# Fitting a helical minibinder to a ribonuclease P protein

How can a small protein grip a surface crowded with positive charge? This site on the ribonuclease P protein component from Verrucomicrobiota mixes flexible arginines and lysines with hydrophobic strand residues. A binder must reconcile charge, shape and the cost of displacing water.

Target sequence: MNAAPPKRLRLGRPSRLQQSRDFARVRQQGERLVLGCLIANWNKLPEGAAPKLGVVTSKKIGGAVQRNRARRLLRESFRLHQHEFVQPVEIILVARNSIAGKDFAGVEKDFLTALHRAKLLKN

Starting binder, 66 residues: EKSDDEEVFETDLEIVGEDMEENAEALLKAKSPKKKKEAIESMILNMKVLAKNGTKLIKELEKEAQ

Here is the predicted structure of the unmutated complex.
């Protein structure tokens, strides 16, 4: 009833894009959508594959504190909704400048709107 | 004042450019064939991303100039 163990709700090593070539491959070969405070680049993965997430920020967002906050908000959005994907994906979320003015609820709304428009989420 | 398309392009250019700088550094420091190959593959893919995004931007600018 209370929260699952932190490990079940956290992105672990298998759940993250880890190498530069993986990021470049997804950006080059995948689909793309710009909406709200984010840019999404993704490839669909075969059924049964583990989903993967990369989060990227521009220096234009601000200093390290602002960039780390942006990364955390995007990772948290993915973590809370990863069970809602219609199929596994490898996805890169890029924070746009406008993320700086949003709280989590605003970032989460943009995330869900973008992924629904991309037809990546159930419902 | 920049349009959303310009801001997105500049963001892409910055991020891909930084990744390419890291690829080049990794290539110079690589001590194994595997790491050299990985750096080269990443650089090639990033060059393709820049070419694709640059082509899209050119088309959009040409449309606005009409």

Every structure and every effect on binding described here comes from computation, not experiment. Each candidate mutates the incumbent, the best binder so far, and is compared with it.

## 1. N23A

Asn23, in the binder's first helix, hydrogen-bonds to target Ser20. Briefly: what does N23A do to predicted binding?

Prediction: It improves greatly, and N23A is kept. Ala23 only grazes target Leu17, while salt bridges rearrange elsewhere. The contacts do not explain so large a gain, though alanine's preference for helices may contribute.

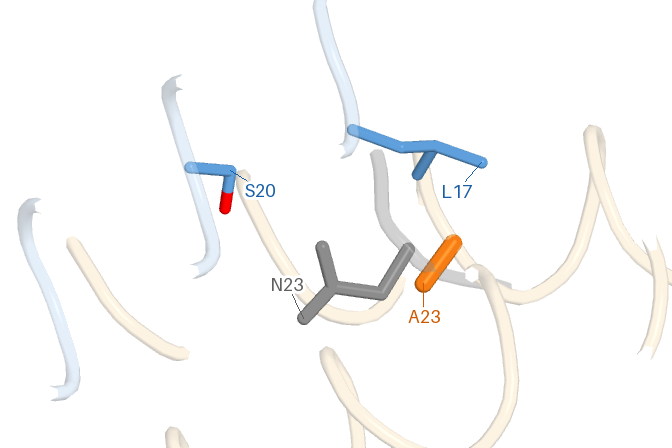
N23A beside target Leu17 and Ser20, with the old side chain gray, the new one orange and target residues blue. Here and below, any dashes link polar atoms that lie close in one sampled model; the text goes by what most predictions agree on, which may be fewer bonds.

## 2. E7D

Binder Glu7, in the first helix, forms a salt bridge with target Arg96. Is predicted binding worse or better with E7D?

Prediction: Worse, so the incumbent stays. Asp7 still pairs with the arginine, so charge alone seems insufficient. Glutamate's extra methylene may allow better geometry, and it also suits a helix better.

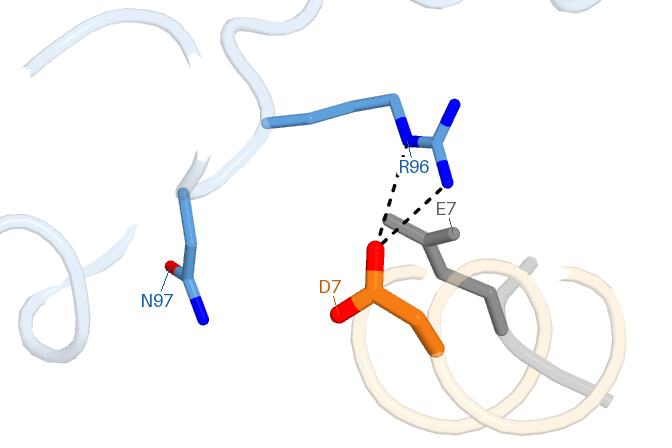
E7D beside target Arg96 and Asn97.

## 3. T11I and D12E

In the first helix, binder Thr11 brushes target Lys60 and Val94, while Asp12 pairs with target Arg27. With T11I and D12E, does the modelled binder hold on any differently?

Prediction: Yes, it holds on better, and both mutations are kept. Ile11 packs against target Arg96, and Glu12 preserves the salt bridge. Isoleucine plausibly suits the hydrocarbon stem of arginine, but neither mutation is tested alone.

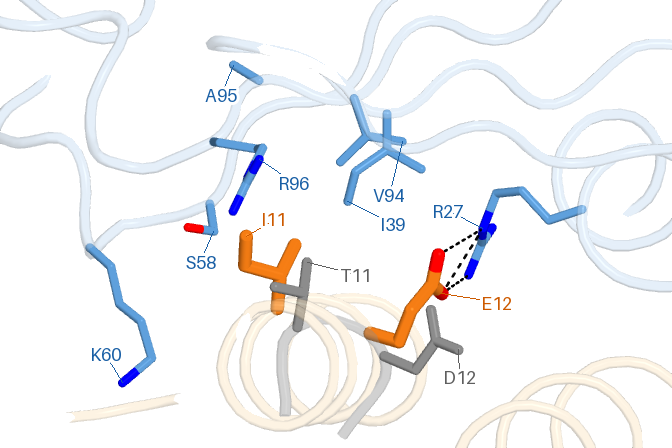
T11I and D12E among target residues including Arg27, Lys60, Val94 and Arg96.

## 4. E7A and V49L

Binder Glu7 packs and pairs with target Arg96 and hydrogen-bonds to the backbone of Asn97. Val49, in the binder's second helix, rests on target Ala24, Arg27 and Gln28. Is the E7A/V49L candidate expected to bind worse?

Prediction: Yes, far worse, and it is dropped. No reliable bound arrangement emerges. Alanine cannot make glutamate's polar contacts, and leucine may crowd valine's niche; either could be responsible.

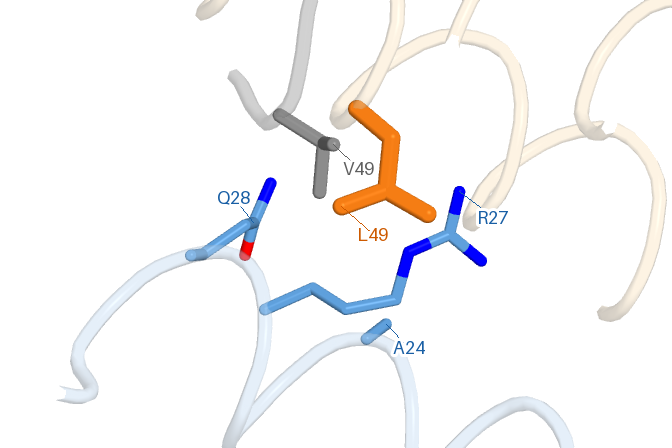
V49L beside target Ala24, Arg27 and Gln28.

## 5. E12A and A23L

Binder Glu12 pairs with target Arg27, and Ala23 lightly touches target Leu17. Claim: E12A with A23L gives a better predicted binder than the incumbent. Agree or disagree?

Prediction: Disagree; it binds worse and is set aside. Leu23 does pack on target Leu17, but Ala12 has no lasting contact. The lost salt bridge may outweigh the packing, or the larger leucine may itself be unwelcome.

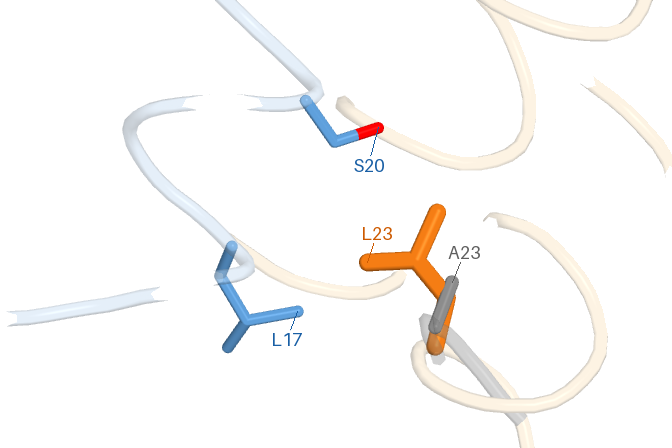
A23L beside target Leu17 and Ser20.

## 6. E41D and V49E

In the second helix, binder Glu41 pairs with target Arg21, while Val49 sits against target Ala24, Arg27 and Gln28. Might the E41D/V49E candidate be expected to bind more poorly?

Prediction: Yes, much poorer binding is expected, so the incumbent stands. Asp41 loses steady contact. Glu49 pairs with target Arg27 but leaves Ala24 and Gln28, and binder Glu12 loses that arginine. The new acid may merely displace an existing partner while sacrificing packing.

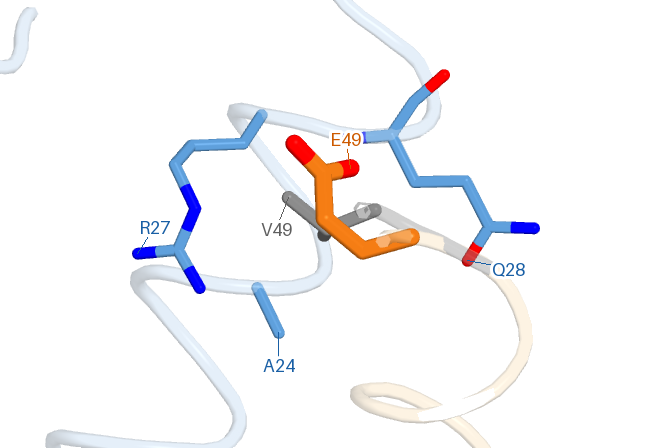
V49E beside target Ala24, Arg27 and Gln28.

## 7. S42N

Binder Ser42, in the second helix, lies against target Leu17 and Arg21. What does S42N do to computed binding?

Prediction: Essentially nothing, and serine stays. Asn42 touches the same residues, suggesting room for a somewhat larger polar group but no reward for it.

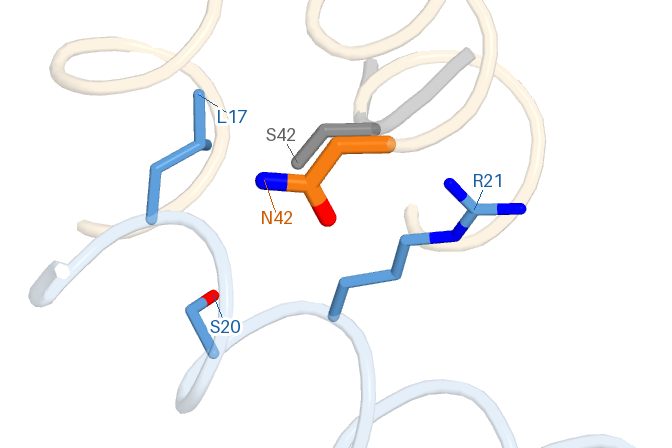
S42N beside target Leu17, Ser20 and Arg21.

## 8. E14D

Binder Glu14, in the first helix, packs on target Ser58 and Lys59 and hydrogen-bonds to the latter's backbone. Does E14D make predicted binding worse or better?

Prediction: Better, and E14D is carried forward. Asp14 keeps the backbone bond and the serine contact, while binder Ile15 now also reaches target Ser58. A shorter acid may let the helix settle closer here, with less flexibility to lose.

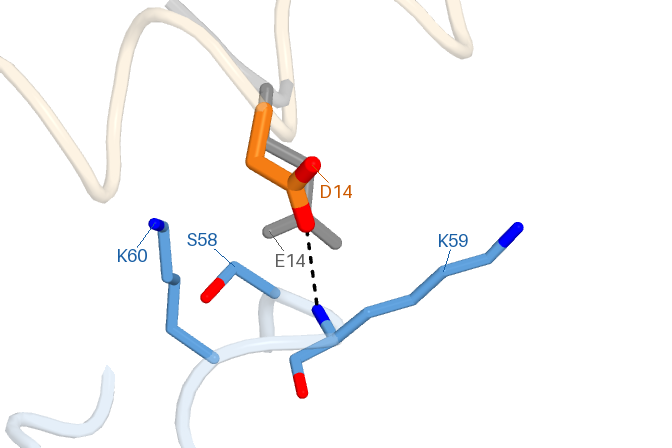
E14D beside target Ser58, Lys59 and Lys60.

## 9. E18K and K52Q

Binder Glu18, in the first helix, skims target Lys59. Lys52, in the second, packs on target Gln28 and hydrogen-bonds to the backbone of Arg27, Gln28 and Gly30. If we swap in E18K and K52Q, does the modelled hold change?

Prediction: Yes, it weakens greatly, and neither is kept. Lys18 finds no stable partner, and Gln52 bonds only to target Gln28. Charge repulsion at 18 and lost backbone bonds at 52 are both plausible causes.

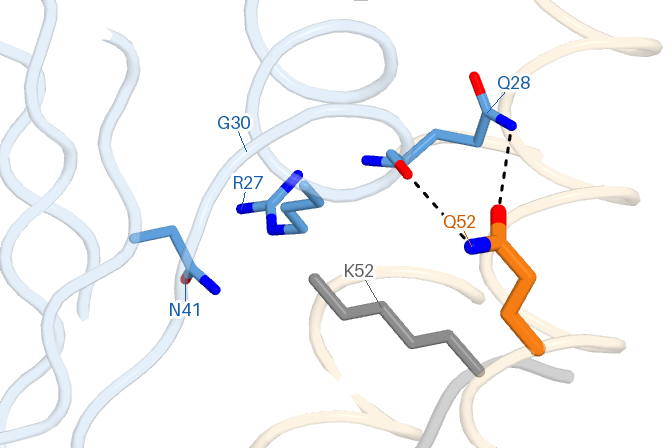
K52Q beside target Arg27, Gln28 and Gly30.

## 10. E41D

Binder Glu41 still forms its salt bridge with target Arg21. Is E41D alone going to worsen predicted binding?

Prediction: No, it binds about equally, and glutamate stays. Asp41 both pairs and packs with the arginine, so either acid seems adequate. This points toward V49E as the main problem in candidate 6, although the incumbent has since changed.

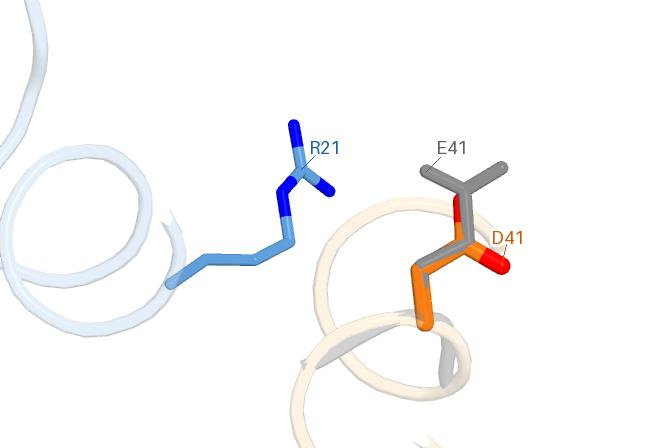
E41D beside target Arg21.

## 11. E7D and E18W

Binder Glu7 engages target Arg96 and both the backbone and side chain of Asn97, while Glu18 barely reaches target Lys59. Claim: E7D with E18W beats the incumbent in predicted binding. Agree or disagree?

Prediction: Disagree; it is far worse and is discarded. The model cannot place this binder confidently. E7D was already unfavorable alone, and a bulky, uncharged tryptophan may add to the cost.

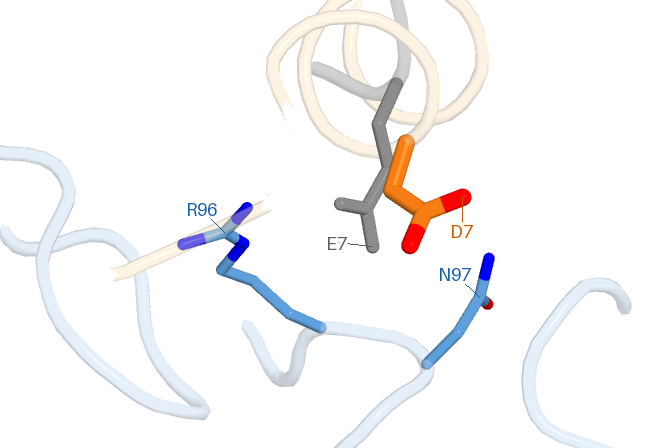
E7D beside target Arg96 and Asn97, with the candidate laid onto the earlier design's pose.

## 12. D5E and L45V

Binder Asp5, early in the first helix, pairs with target Arg32. Leu45, in the second, packs on target Arg25. Might D5E with L45V be expected to bind more poorly?

Prediction: No; it should bind better, and it becomes the incumbent. Glu5 keeps the salt bridge, while Val45 rests on target Ala24. A longer acid or a more compact hydrophobe could improve the fit, but their contributions cannot be separated.

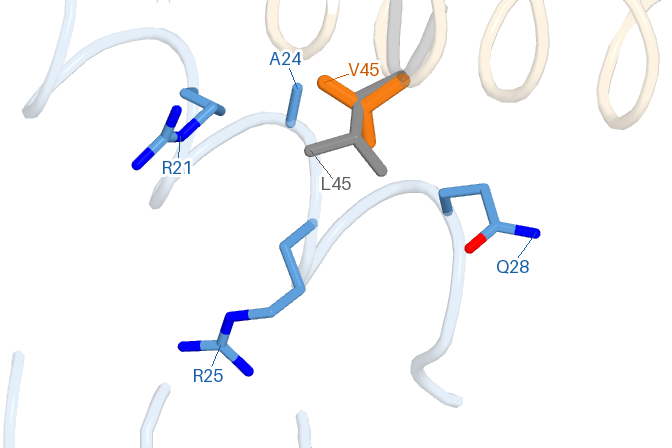
L45V beside target Arg21, Ala24, Arg25 and Gln28.

## 13. E38F

Binder Glu38, in the second helix, has only marginal contact with target Arg21. Briefly: how does E38F affect predicted binding?

Prediction: Hardly at all, and it is not adopted. Phe38 packs on target Leu17, Gln18 and Arg21. The added contact may simply offset the loss of a negative charge near this basic surface.

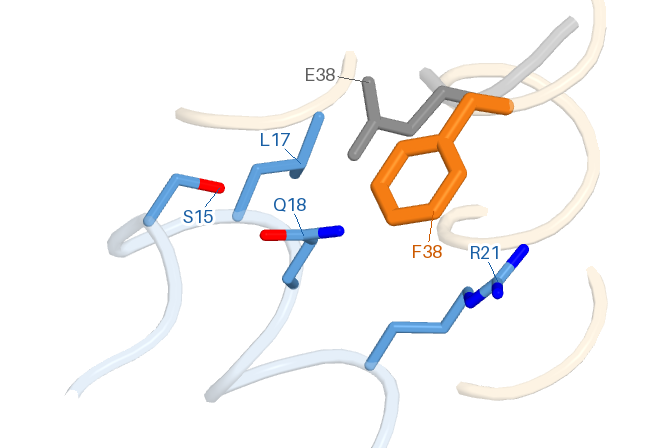
E38F beside target Leu17, Gln18 and Arg21.

## 14. I15A and E41Q

Binder Ile15 packs on target Val56, Thr57 and Ser58, and Glu41 pairs with target Arg21. Is computed binding worse or better with I15A and E41Q?

Prediction: Far worse, so the incumbent remains. No dependable pose is found. Alanine probably leaves a gap against the target's strand, and neutral glutamine cannot form a salt bridge. Either loss, or both, may matter.

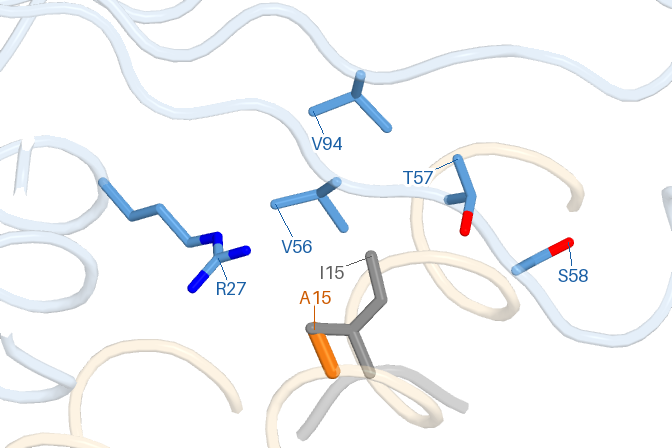
I15A among target residues including Val56, Thr57 and Ser58.

## 15. E18H and K48V

In this incumbent, binder Glu18 forms salt bridges with target Lys59 and Arg67. Lys48, in the second helix, packs on target Gln28. Does the E18H/K48V candidate hold on any differently in the model?

Prediction: Yes, far more weakly, and it is dropped. His18 only grazes target Lys59, whereas Val48 maintains the glutamine contact. The missing salt bridges are the likelier cause, though K48V may contribute.

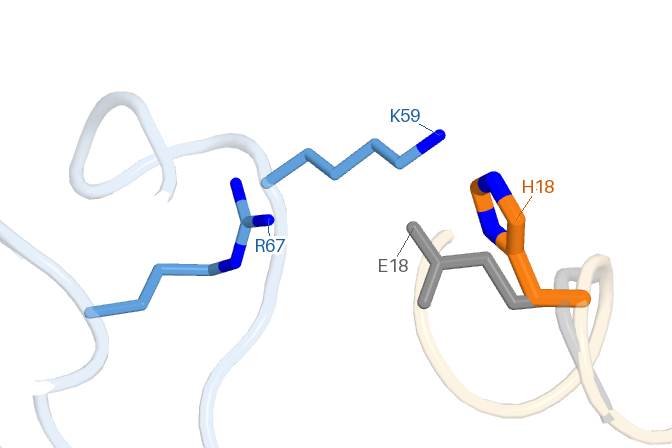
E18H beside target Lys59 and Arg67.

## 16. E7H and E18Y

Binder Glu7 grips target Arg96 and Asn97, and Glu18 pairs with target Lys59 and Arg67. Will E7H with E18Y give worse predicted binding?

Prediction: Yes, much worse, and neither is kept. The binder's placement becomes uncertain. Both mutations exchange an acid for a largely neutral ring, which presumably complements these basic partners poorly.

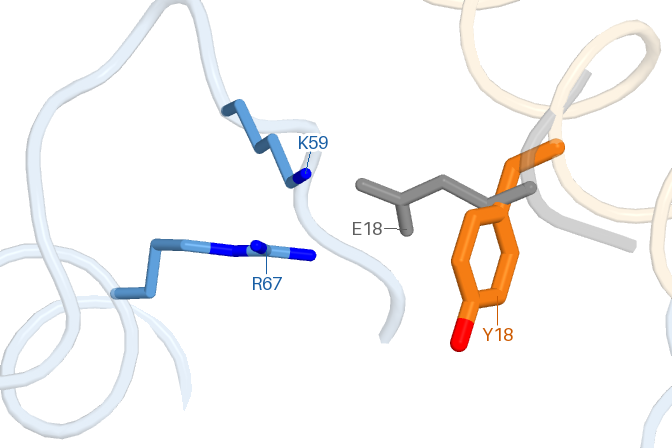
E18Y beside target Lys59 and Arg67, with the candidate laid onto the earlier design's pose.

## 17. V8Y

Binder Val8, in the first helix, packs against target strand residues Val34 and Ile39. Claim: V8Y is predicted to bind better than the incumbent. Agree or disagree?

Prediction: Disagree; it binds far worse, and valine stays. Tyr8 packs on target Arg32 and Ile39 and hydrogen-bonds to Asn41, but leaves Val34. The ring is probably too large for valine's seat, and its new contacts do not compensate.

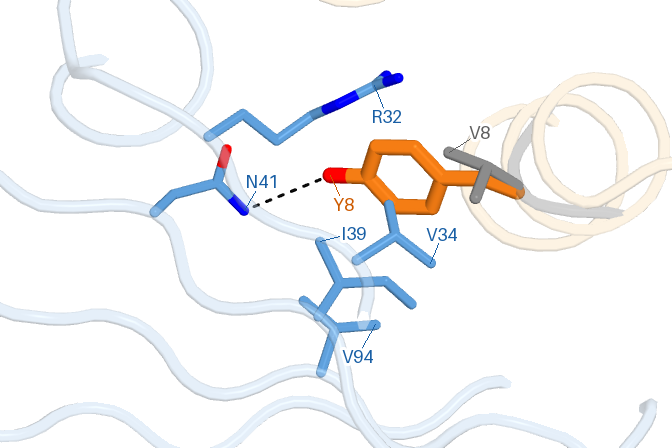
V8Y among target residues including Arg32, Val34, Ile39 and Asn41.

## 18. E10D and K52Y

Binder Glu10, in the first helix, just touches target Lys60. Lys52 packs on target Gln28 and bonds to the backbone of Arg27, Gln28 and Gly30. Should we expect poorer binding from E10D with K52Y?

Prediction: Yes, poorer binding is expected, so the incumbent stands. Asp10 gains a salt bridge with target Lys60, but Tyr52 merely brushes Arg27 and Arg32, and binder Glu18 loses its pairing with target Lys59. The lost backbone bonds may outweigh the gain.

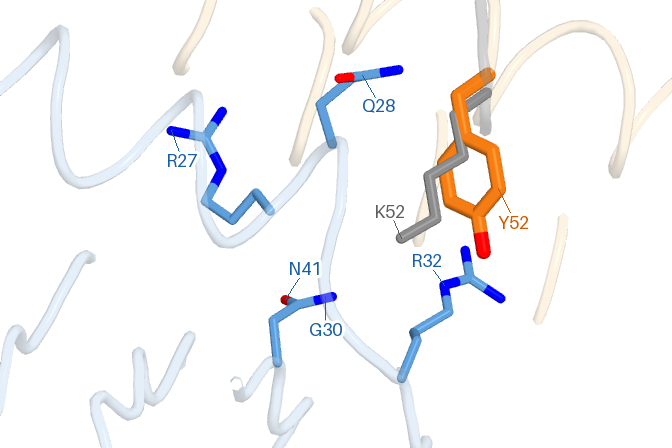
K52Y among target residues including Arg27, Gln28, Gly30 and Arg32.

## What this target wants from a binder

The best design is candidate 12, carrying D5E, T11I, D12E, E14D, N23A and L45V. It has a confidently modelled interface and is predicted to bind far better than the start.

Final binder: EKSDEEEVFEIELDIVGEDMEEAAEALLKAKSPKKKKEAIESMIVNMKVLAKNGTKLIKELEKEAQ

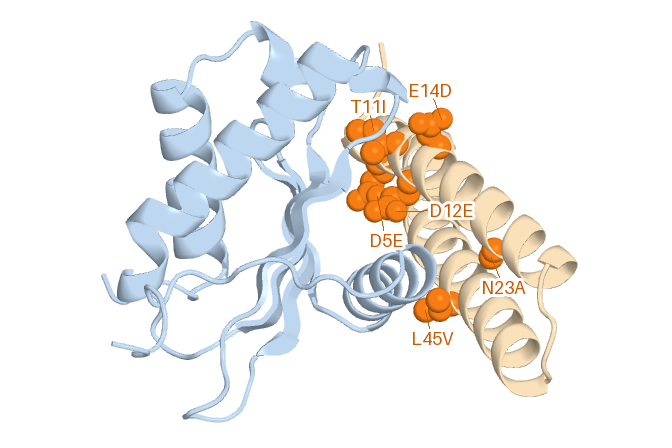
The final complex, with the target pale blue, the binder pale orange and side chains that differ from the start as orange spheres.

The predictions favor an acidic first helix. Binder Asp4 and Glu7 meet target Arg96, Glu5 meets Arg32, Glu12 meets Arg27, Glu18 meets Lys59 and Arg67, and Glu22 meets Arg16. Length matters locally: glutamate is favored at binder position 7 and aspartate at 14, while either serves at 41, opposite target Arg21.

Among these charges, the models favor aliphatic packing: binder Val8 on target Val34 and Ile39, Ile11 on Arg96, Ile15 on Val56 through Ser58, and Val45 and Val49 around Ala24. Alanine is preferred to asparagine at binder position 23. Binder Lys52 appears worth keeping despite its positive charge, probably because it donates hydrogen bonds to the target's backbone.

The predictions argue against tyrosine at binder position 8 and shortening Glu7. They also discourage removing the acid at 7, 12 or 18, shrinking Ile15, and replacing Val49 or Lys52, although that evidence comes from paired mutations. Extra bulk at 38 or 42 brings no computed benefit, so a new contact is not in itself a reason to expect tighter binding.